Side-chain swaps in a minibinder against a ProQ/FinO domain

The starting design is a helical minibinder of 91 residues, modelled lying across several helices and a loop of a ProQ/FinO domain-containing protein from Enterobacteriaceae. All structures and binding effects described here are computed estimates that await experimental confirmation.

Target sequence: MEKVKSLFPHLRAESGGFLPLKIGITNDFAAFLTEHPETELTLDEWSCAISCITTRQVYLLRTAVAGIPRYGLDGLPAGQVSECDAQNARRWLAVREKQKLKMKTMQEQTASTEKIER

Starting binder: SLDLASIAKFAQMLFKNMSKKQKKKVKRKLKKLVKSVKDKKIAKELAEVIDTVLSGDENLTPVFKFMGNLDPQPSSLMIDLIVIIFDVSDQ

Predicted complex (target, then binder):
Amino acid sequence: MEKVKSLFPHLRAESGGFLPLKIGITNDFAAFLTEHPETELTLDEWSCAISCITTRQVYLLRTAVAGIPRYGLDGLPAGQVSECDAQNARRWLAVREKQKLKMKTMQEQTASTEKIER
Amino acid sequence: SLDLASIAKFAQMLFKNMSKKQKKKVKRKLKKLVKSVKDKKIAKELAEVIDTVLSGDENLTPVFKFMGNLDPQPSSLMIDLIVIIFDVSDQ
């Protein structure tokens, strides 16, 4: 993820985190590697970075509303967030909230059990 | 706070702690999910993700690759996988 920030700083919002990314941006990165063979970021490393970027809270919140612009490697607008993708972002946000709730409940149960057994 | 690794590891832990009956239910539902996928390459990749999550494998590379090889938004298939595990864990 740090290598992607360094190579494409213009894809980040001033408030932090990445802007919504263009559909097909991985194909554009593959073409970029052909033009810039000295690049110290492989296609596999790119894919792992993208999986981290697209599941971060700030990115999910940005993509949770249909019609929000997406941006390509050149920093120019390229398409929009679809309603289907916005719904998936909202579903993922709900999964994150459920995870937080389950973790909190499990921590409270563990603390209560240890206190009782004293 | 995090990200895909945190959710995947949490799902692994939930599955590990499930009863025999719950584990059987999860496996049945995830088998149906894979069967619903028409693209054979995607179905194979999803099956690898499922195996990684259910086995508790610390190498999450299949999860990251599955999510990163798709368009830059959360995969509905990955969401469905996680929801199945979270829902069965409550039963």

The binder's first helix sets L4 and I7 against the target's W92, and F10 against the stretch from Q99 to M106. Its fourth helix rests on the target's C48, S51 and C52, and the loop that follows approaches I23. Its fifth helix runs along the target from N88 to K102, offering both nonpolar and acidic side chains. Each round makes a swap in the baseline, the best design so far, and is judged against it.

For the F64Y variant, binding to the target probably persists unchanged. The phenylalanine in the binder's fourth helix lies against the target's C48 and C52, whereas the tyrosine keeps only C48. Its added hydroxyl finds no hydrogen-bond partner on the target, and the starting design remains the baseline.

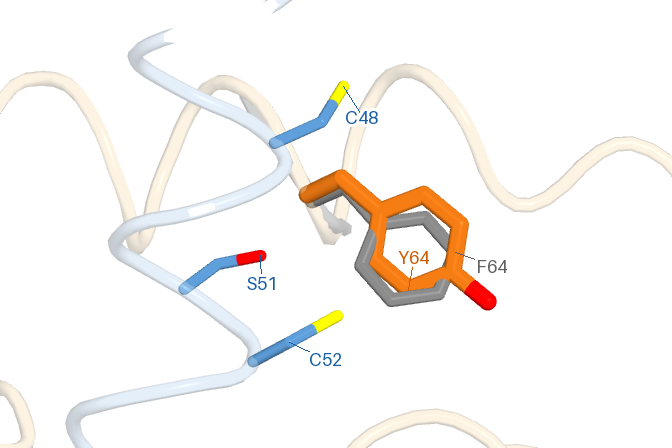
F64Y near the target's C48, S51 and C52, with the old side chain in gray, the new one in orange and target residues in blue. Each close-up shows one of several predicted models, with close polar atoms joined by dashes; the description keeps to bonds found in a majority of the models.

If Q73R is tested, it is expected to come out level with the baseline. At the start of the fifth helix, glutamine hydrogen-bonds to the target's R70. Arginine gives that up for a salt bridge with the target's D85 and contact with I23. The binder's K65 meanwhile loses its salt bridge to the target's D44, so gains and losses may cancel. The swap is not kept.

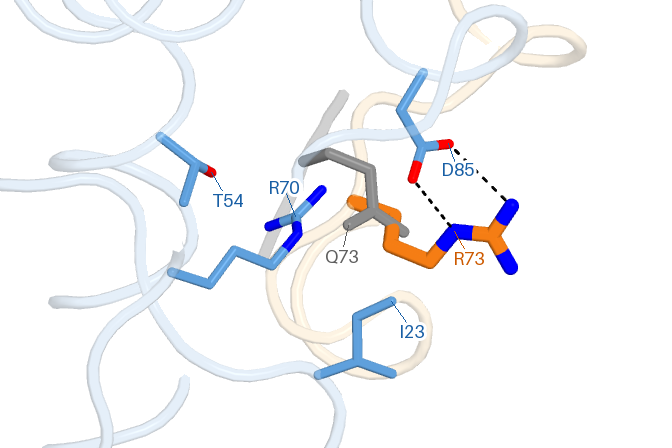
Q73R with the target's I23, T54, R70 and D85.

With M78F in this binder, predicted binding stays put. Methionine and phenylalanine both lean on the target's W92 from the fifth helix. An aromatic ring apparently offers this tryptophan no more than a flexible nonpolar chain does, and the methionine stays.

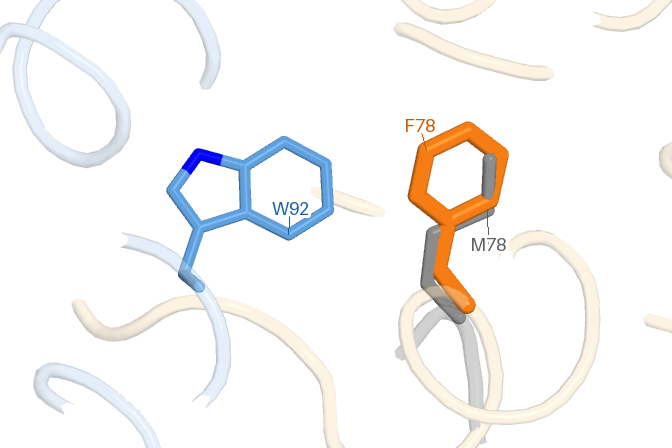
M78F beside the target's W92.

It seems that V83E, placed in the baseline, is favorable to predicted binding. Valine, also in the fifth helix, only grazes the target's V95, while glutamate forms a salt bridge with the target's R91. An acid plausibly suits this basic stretch better than an underused nonpolar group. The nearby loop also shifts, with the binder's L70 settling against the target's L21, I50 and T54 as the binder's P72 leaves L21, K22 and I23. The V83E design becomes the baseline.

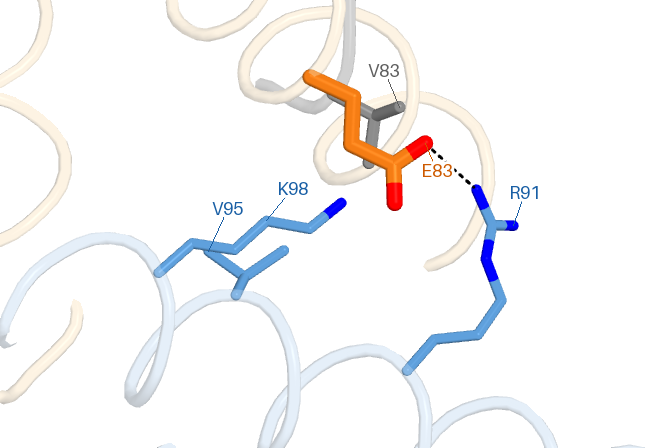
V83E with the target's R91, V95 and K98.

Swapping in I82V is expected to leave a weaker binder of the target. Both side chains touch the target's W92, but valine is a carbon smaller and may fill the space less well. The binder's M67 also loses contact with that tryptophan. Isoleucine is retained.

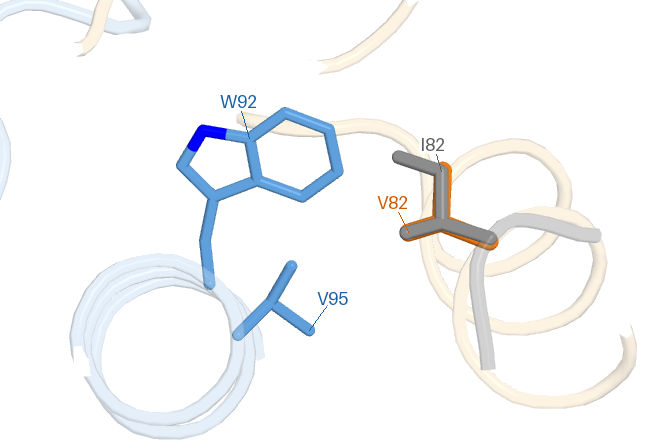
I82V near the target's W92 and V95.

The prediction for I79V is that binding is down. Isoleucine, a turn earlier in the fifth helix, sits against the target's R91 and W92, and valine touches both and V95 as well. The local contacts therefore do not explain the decline, though the shorter side chain may fit less snugly. The baseline stands.

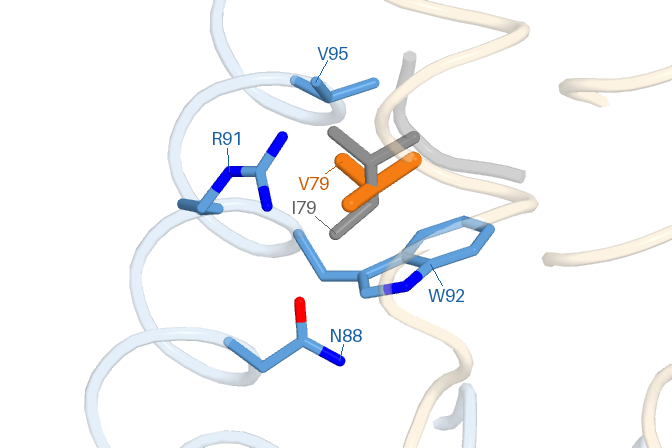
I79V among the target's N88, R91, W92 and V95.

For the M67H variant, binding probably deteriorates. Methionine in the fourth helix meets the target's S51 and W92, as does histidine. With the partners unchanged, a likely reason is that a rigid, polar ring suits this site less well than a nonpolar chain. The swap is dropped.

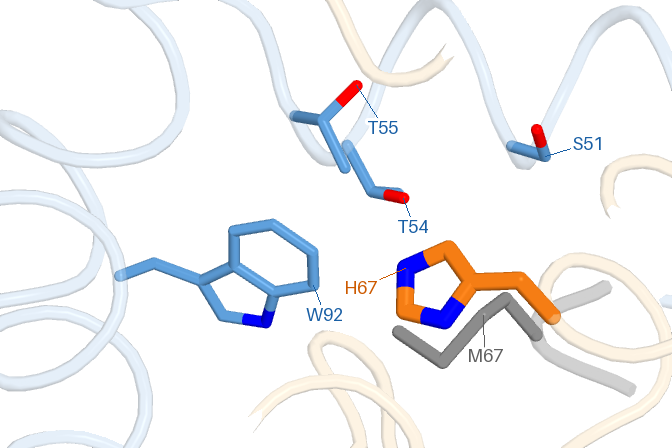
M67H with the target's S51, T54, T55 and W92.

I82L should come out even with the baseline, according to the prediction. Leucine preserves isoleucine's contact with the target's W92 and adds V95. Set beside the valine result, this suggests that size matters more than branching at position 82. The binder's L70 leaves the target's L21 and I50 here, as it does in the three preceding variants, so that shift alone is unlikely to explain their decline. The baseline is unchanged.

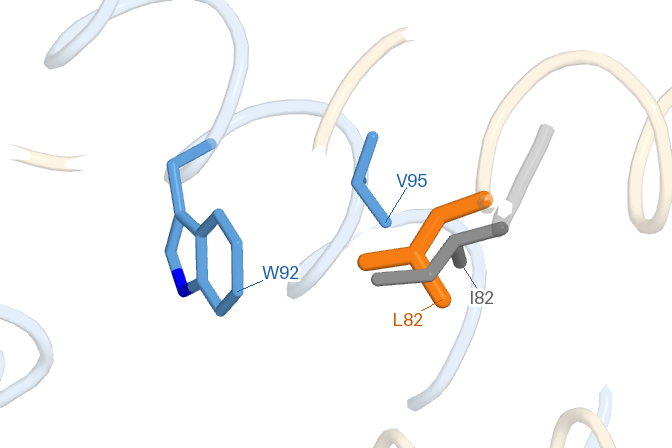
I82L near the target's W92 and V95.

Making L70N sends predicted binding down. From the loop between the fourth and fifth helices, leucine reaches the target's L21, I50 and T54, whereas asparagine makes no lasting contact. A polar amide is presumably a poor match for this largely nonpolar patch. The binder's S75 and I82 also lose touch with the target's W92, and leucine is kept.

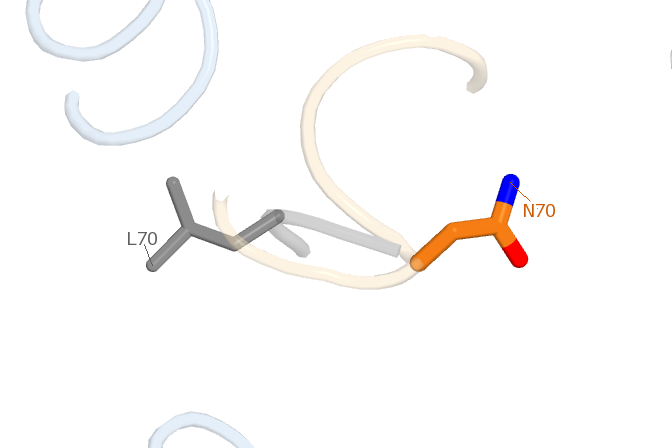
L70N, with the old binder laid onto the new pose and no target residue close enough to be drawn.

G68A, placed in the baseline, appears favorable to modelled binding. Glycine in the fourth helix makes a backbone hydrogen bond to the target's T26. Alanine keeps it and adds contact with the target's T26 and S47, while the binder's neighboring N69 gains a backbone hydrogen bond to the target's G24. The methyl group probably fills a small gap, and alanine's preference for helices may steady this segment. The baseline now carries V83E+G68A.

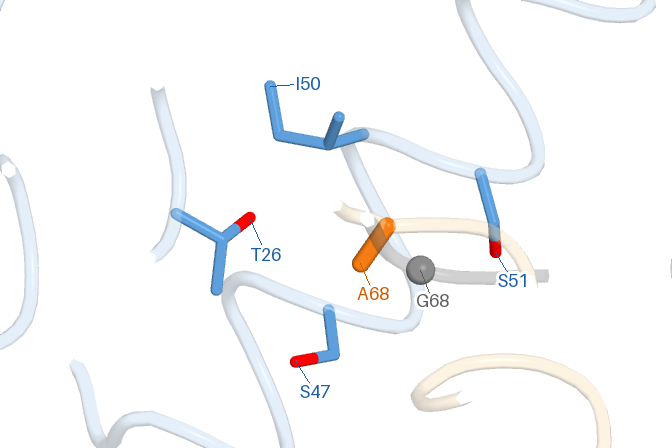
G68A with the target's T26, S47, I50 and S51.

Swapping in S89E should leave an equally good binder, as computed. Near the end of the fifth helix, serine's hydrogen bond to the target's K102 becomes a salt bridge. However, the binder's D90 loses its own bridge to that lysine, so the new acid may simply displace an existing partner. Serine stays.

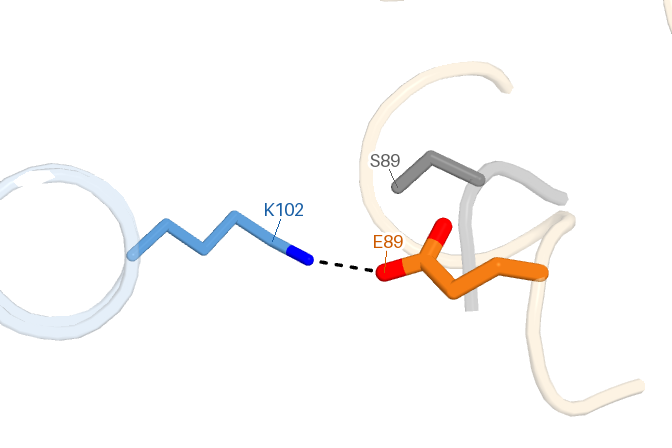
S89E beside the target's K102.

For M78L, the forecast is that binding is flat. Leucine takes over methionine's contact with the target's W92, much as phenylalanine does in the earlier round. Position 78 thus seems to accept sizeable nonpolar side chains of various shapes, and the swap is not carried forward.

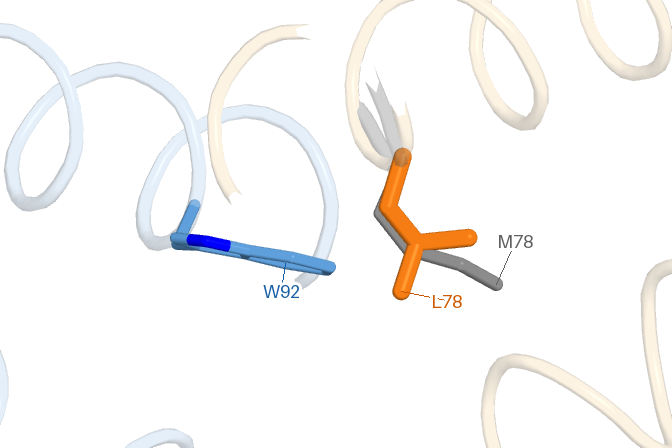
M78L beside the target's W92.

For the F10Y variant, binding probably holds steady. Phenylalanine in the first helix lies along the target's Q99, K102, M103 and M106, and tyrosine keeps all but M106. The shared ring likely does most of the work, with the hydroxyl adding no hydrogen bond to the target. The baseline keeps phenylalanine.

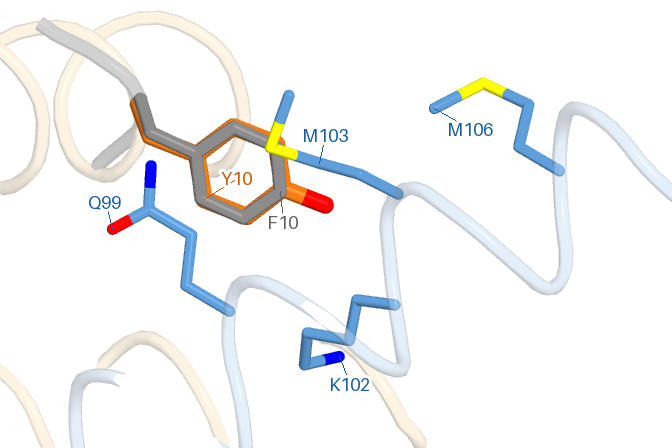
F10Y with the target's Q99, K102, M103 and M106.

If S75N is tested, it is predicted to fall behind the baseline. Serine, early in the fifth helix, hydrogen-bonds to the target's W92, whereas asparagine only brushes N88 and W92. The binder's I82 also loses that tryptophan, and its N69 loses hydrogen bonds to the target's N27. The bulkier amide may be unable to reproduce the geometry of the small hydroxyl, so serine remains.

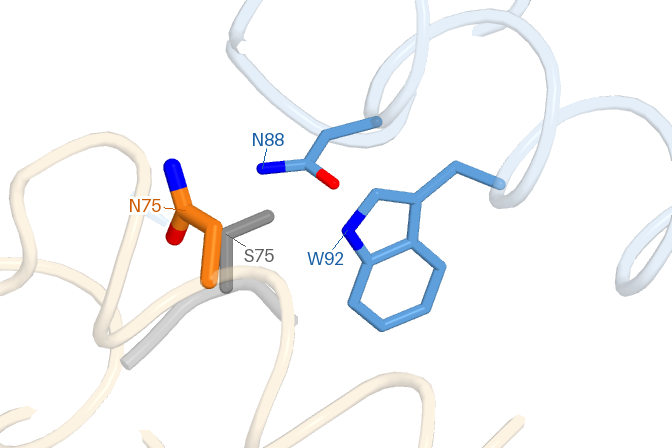
S75N near the target's N88 and W92.

With S1A, computed binding stays where it is. Serine and alanine alike hardly reach the target's R56 from the binder's N-terminus, and no other contact changes. The hydroxyl appears to contribute little, and the baseline stands.

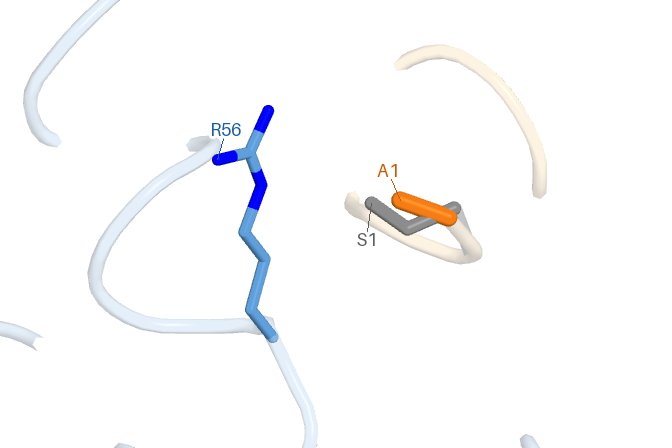
S1A near the target's R56.

M67I seems inconsequential for predicted binding. In this baseline methionine touches the target's W92, while isoleucine touches S51 instead. Since histidine meets both yet fares worse, nonpolar character may count for more at position 67 than the exact partner, although the two swaps start from different baselines. Methionine is retained.

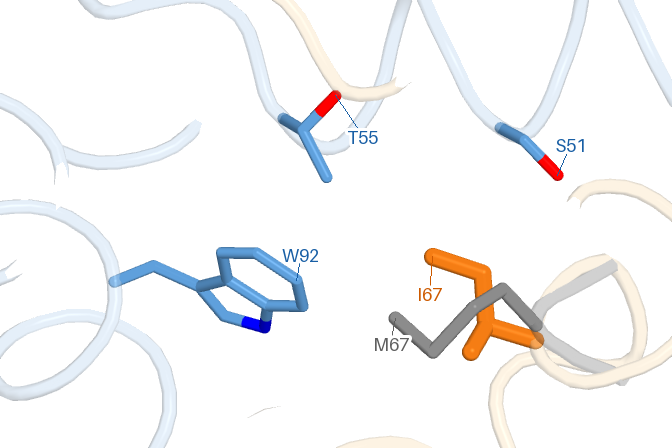
M67I with the target's S51, T55 and W92.

Swapping in F86L is predicted to leave a far weaker binder. Phenylalanine in the fifth helix spreads across the target's K98, Q99 and K102, and its backbone hydrogen-bonds to K102. Leucine reaches only the target's V95 and K98, and the binder's F10 also loses the target's M106. The broad ring probably covers the carbon-rich stems of those long polar side chains in a way leucine cannot. The swap is rejected.

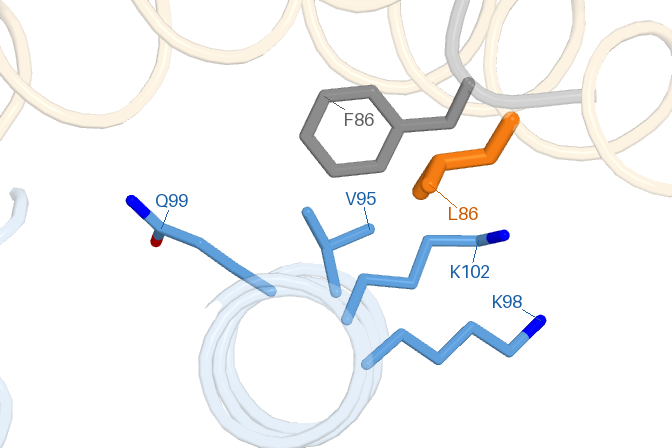
F86L with the target's V95, K98, Q99 and K102.

The best design overall is V83E+G68A. Its predicted binding is far better than that of the starting design, and its interface is modelled with confidence.

Final binder: SLDLASIAKFAQMLFKNMSKKQKKKVKRKLKKLVKSVKDKKIAKELAEVIDTVLSGDENLTPVFKFMANLDPQPSSLMIDLIEIIFDVSDQ

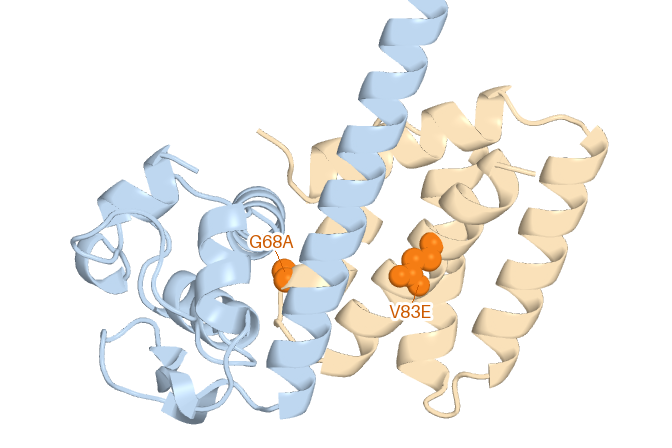
The final complex, with the target in pale blue, the binder in pale orange and the side chains changed by V83E+G68A as orange spheres.

The predictions favor a binder that surrounds the target's W92 with nonpolar side chains, supplied here by L4, I7, M67, M78, I79 and I82, together with a hydrogen bond from S75. Binder positions 67, 78 and 82 tolerate some nonpolar substitutes, but 79 and 82 prefer isoleucine to the shorter valine. Toward the target's K98 to M106, the binder is best served by aromatic rings, above all phenylalanine at 86, with phenylalanine or tyrosine at 10. On the other side of the interface, the models favor alanine at 68 against the target's T26 and S47, and leucine at 70 against L21 and T54.

Charge appears to help when it adds a pairing, as the binder's E83 does by joining D80 at the target's R91, and not when it trades one for another, as at 73 and 89. The changes that the predictions argue against are replacing the ring at 86 with leucine, shortening 79 or 82, putting polar side chains at 67 or 70, and enlarging the serine at 75 to asparagine.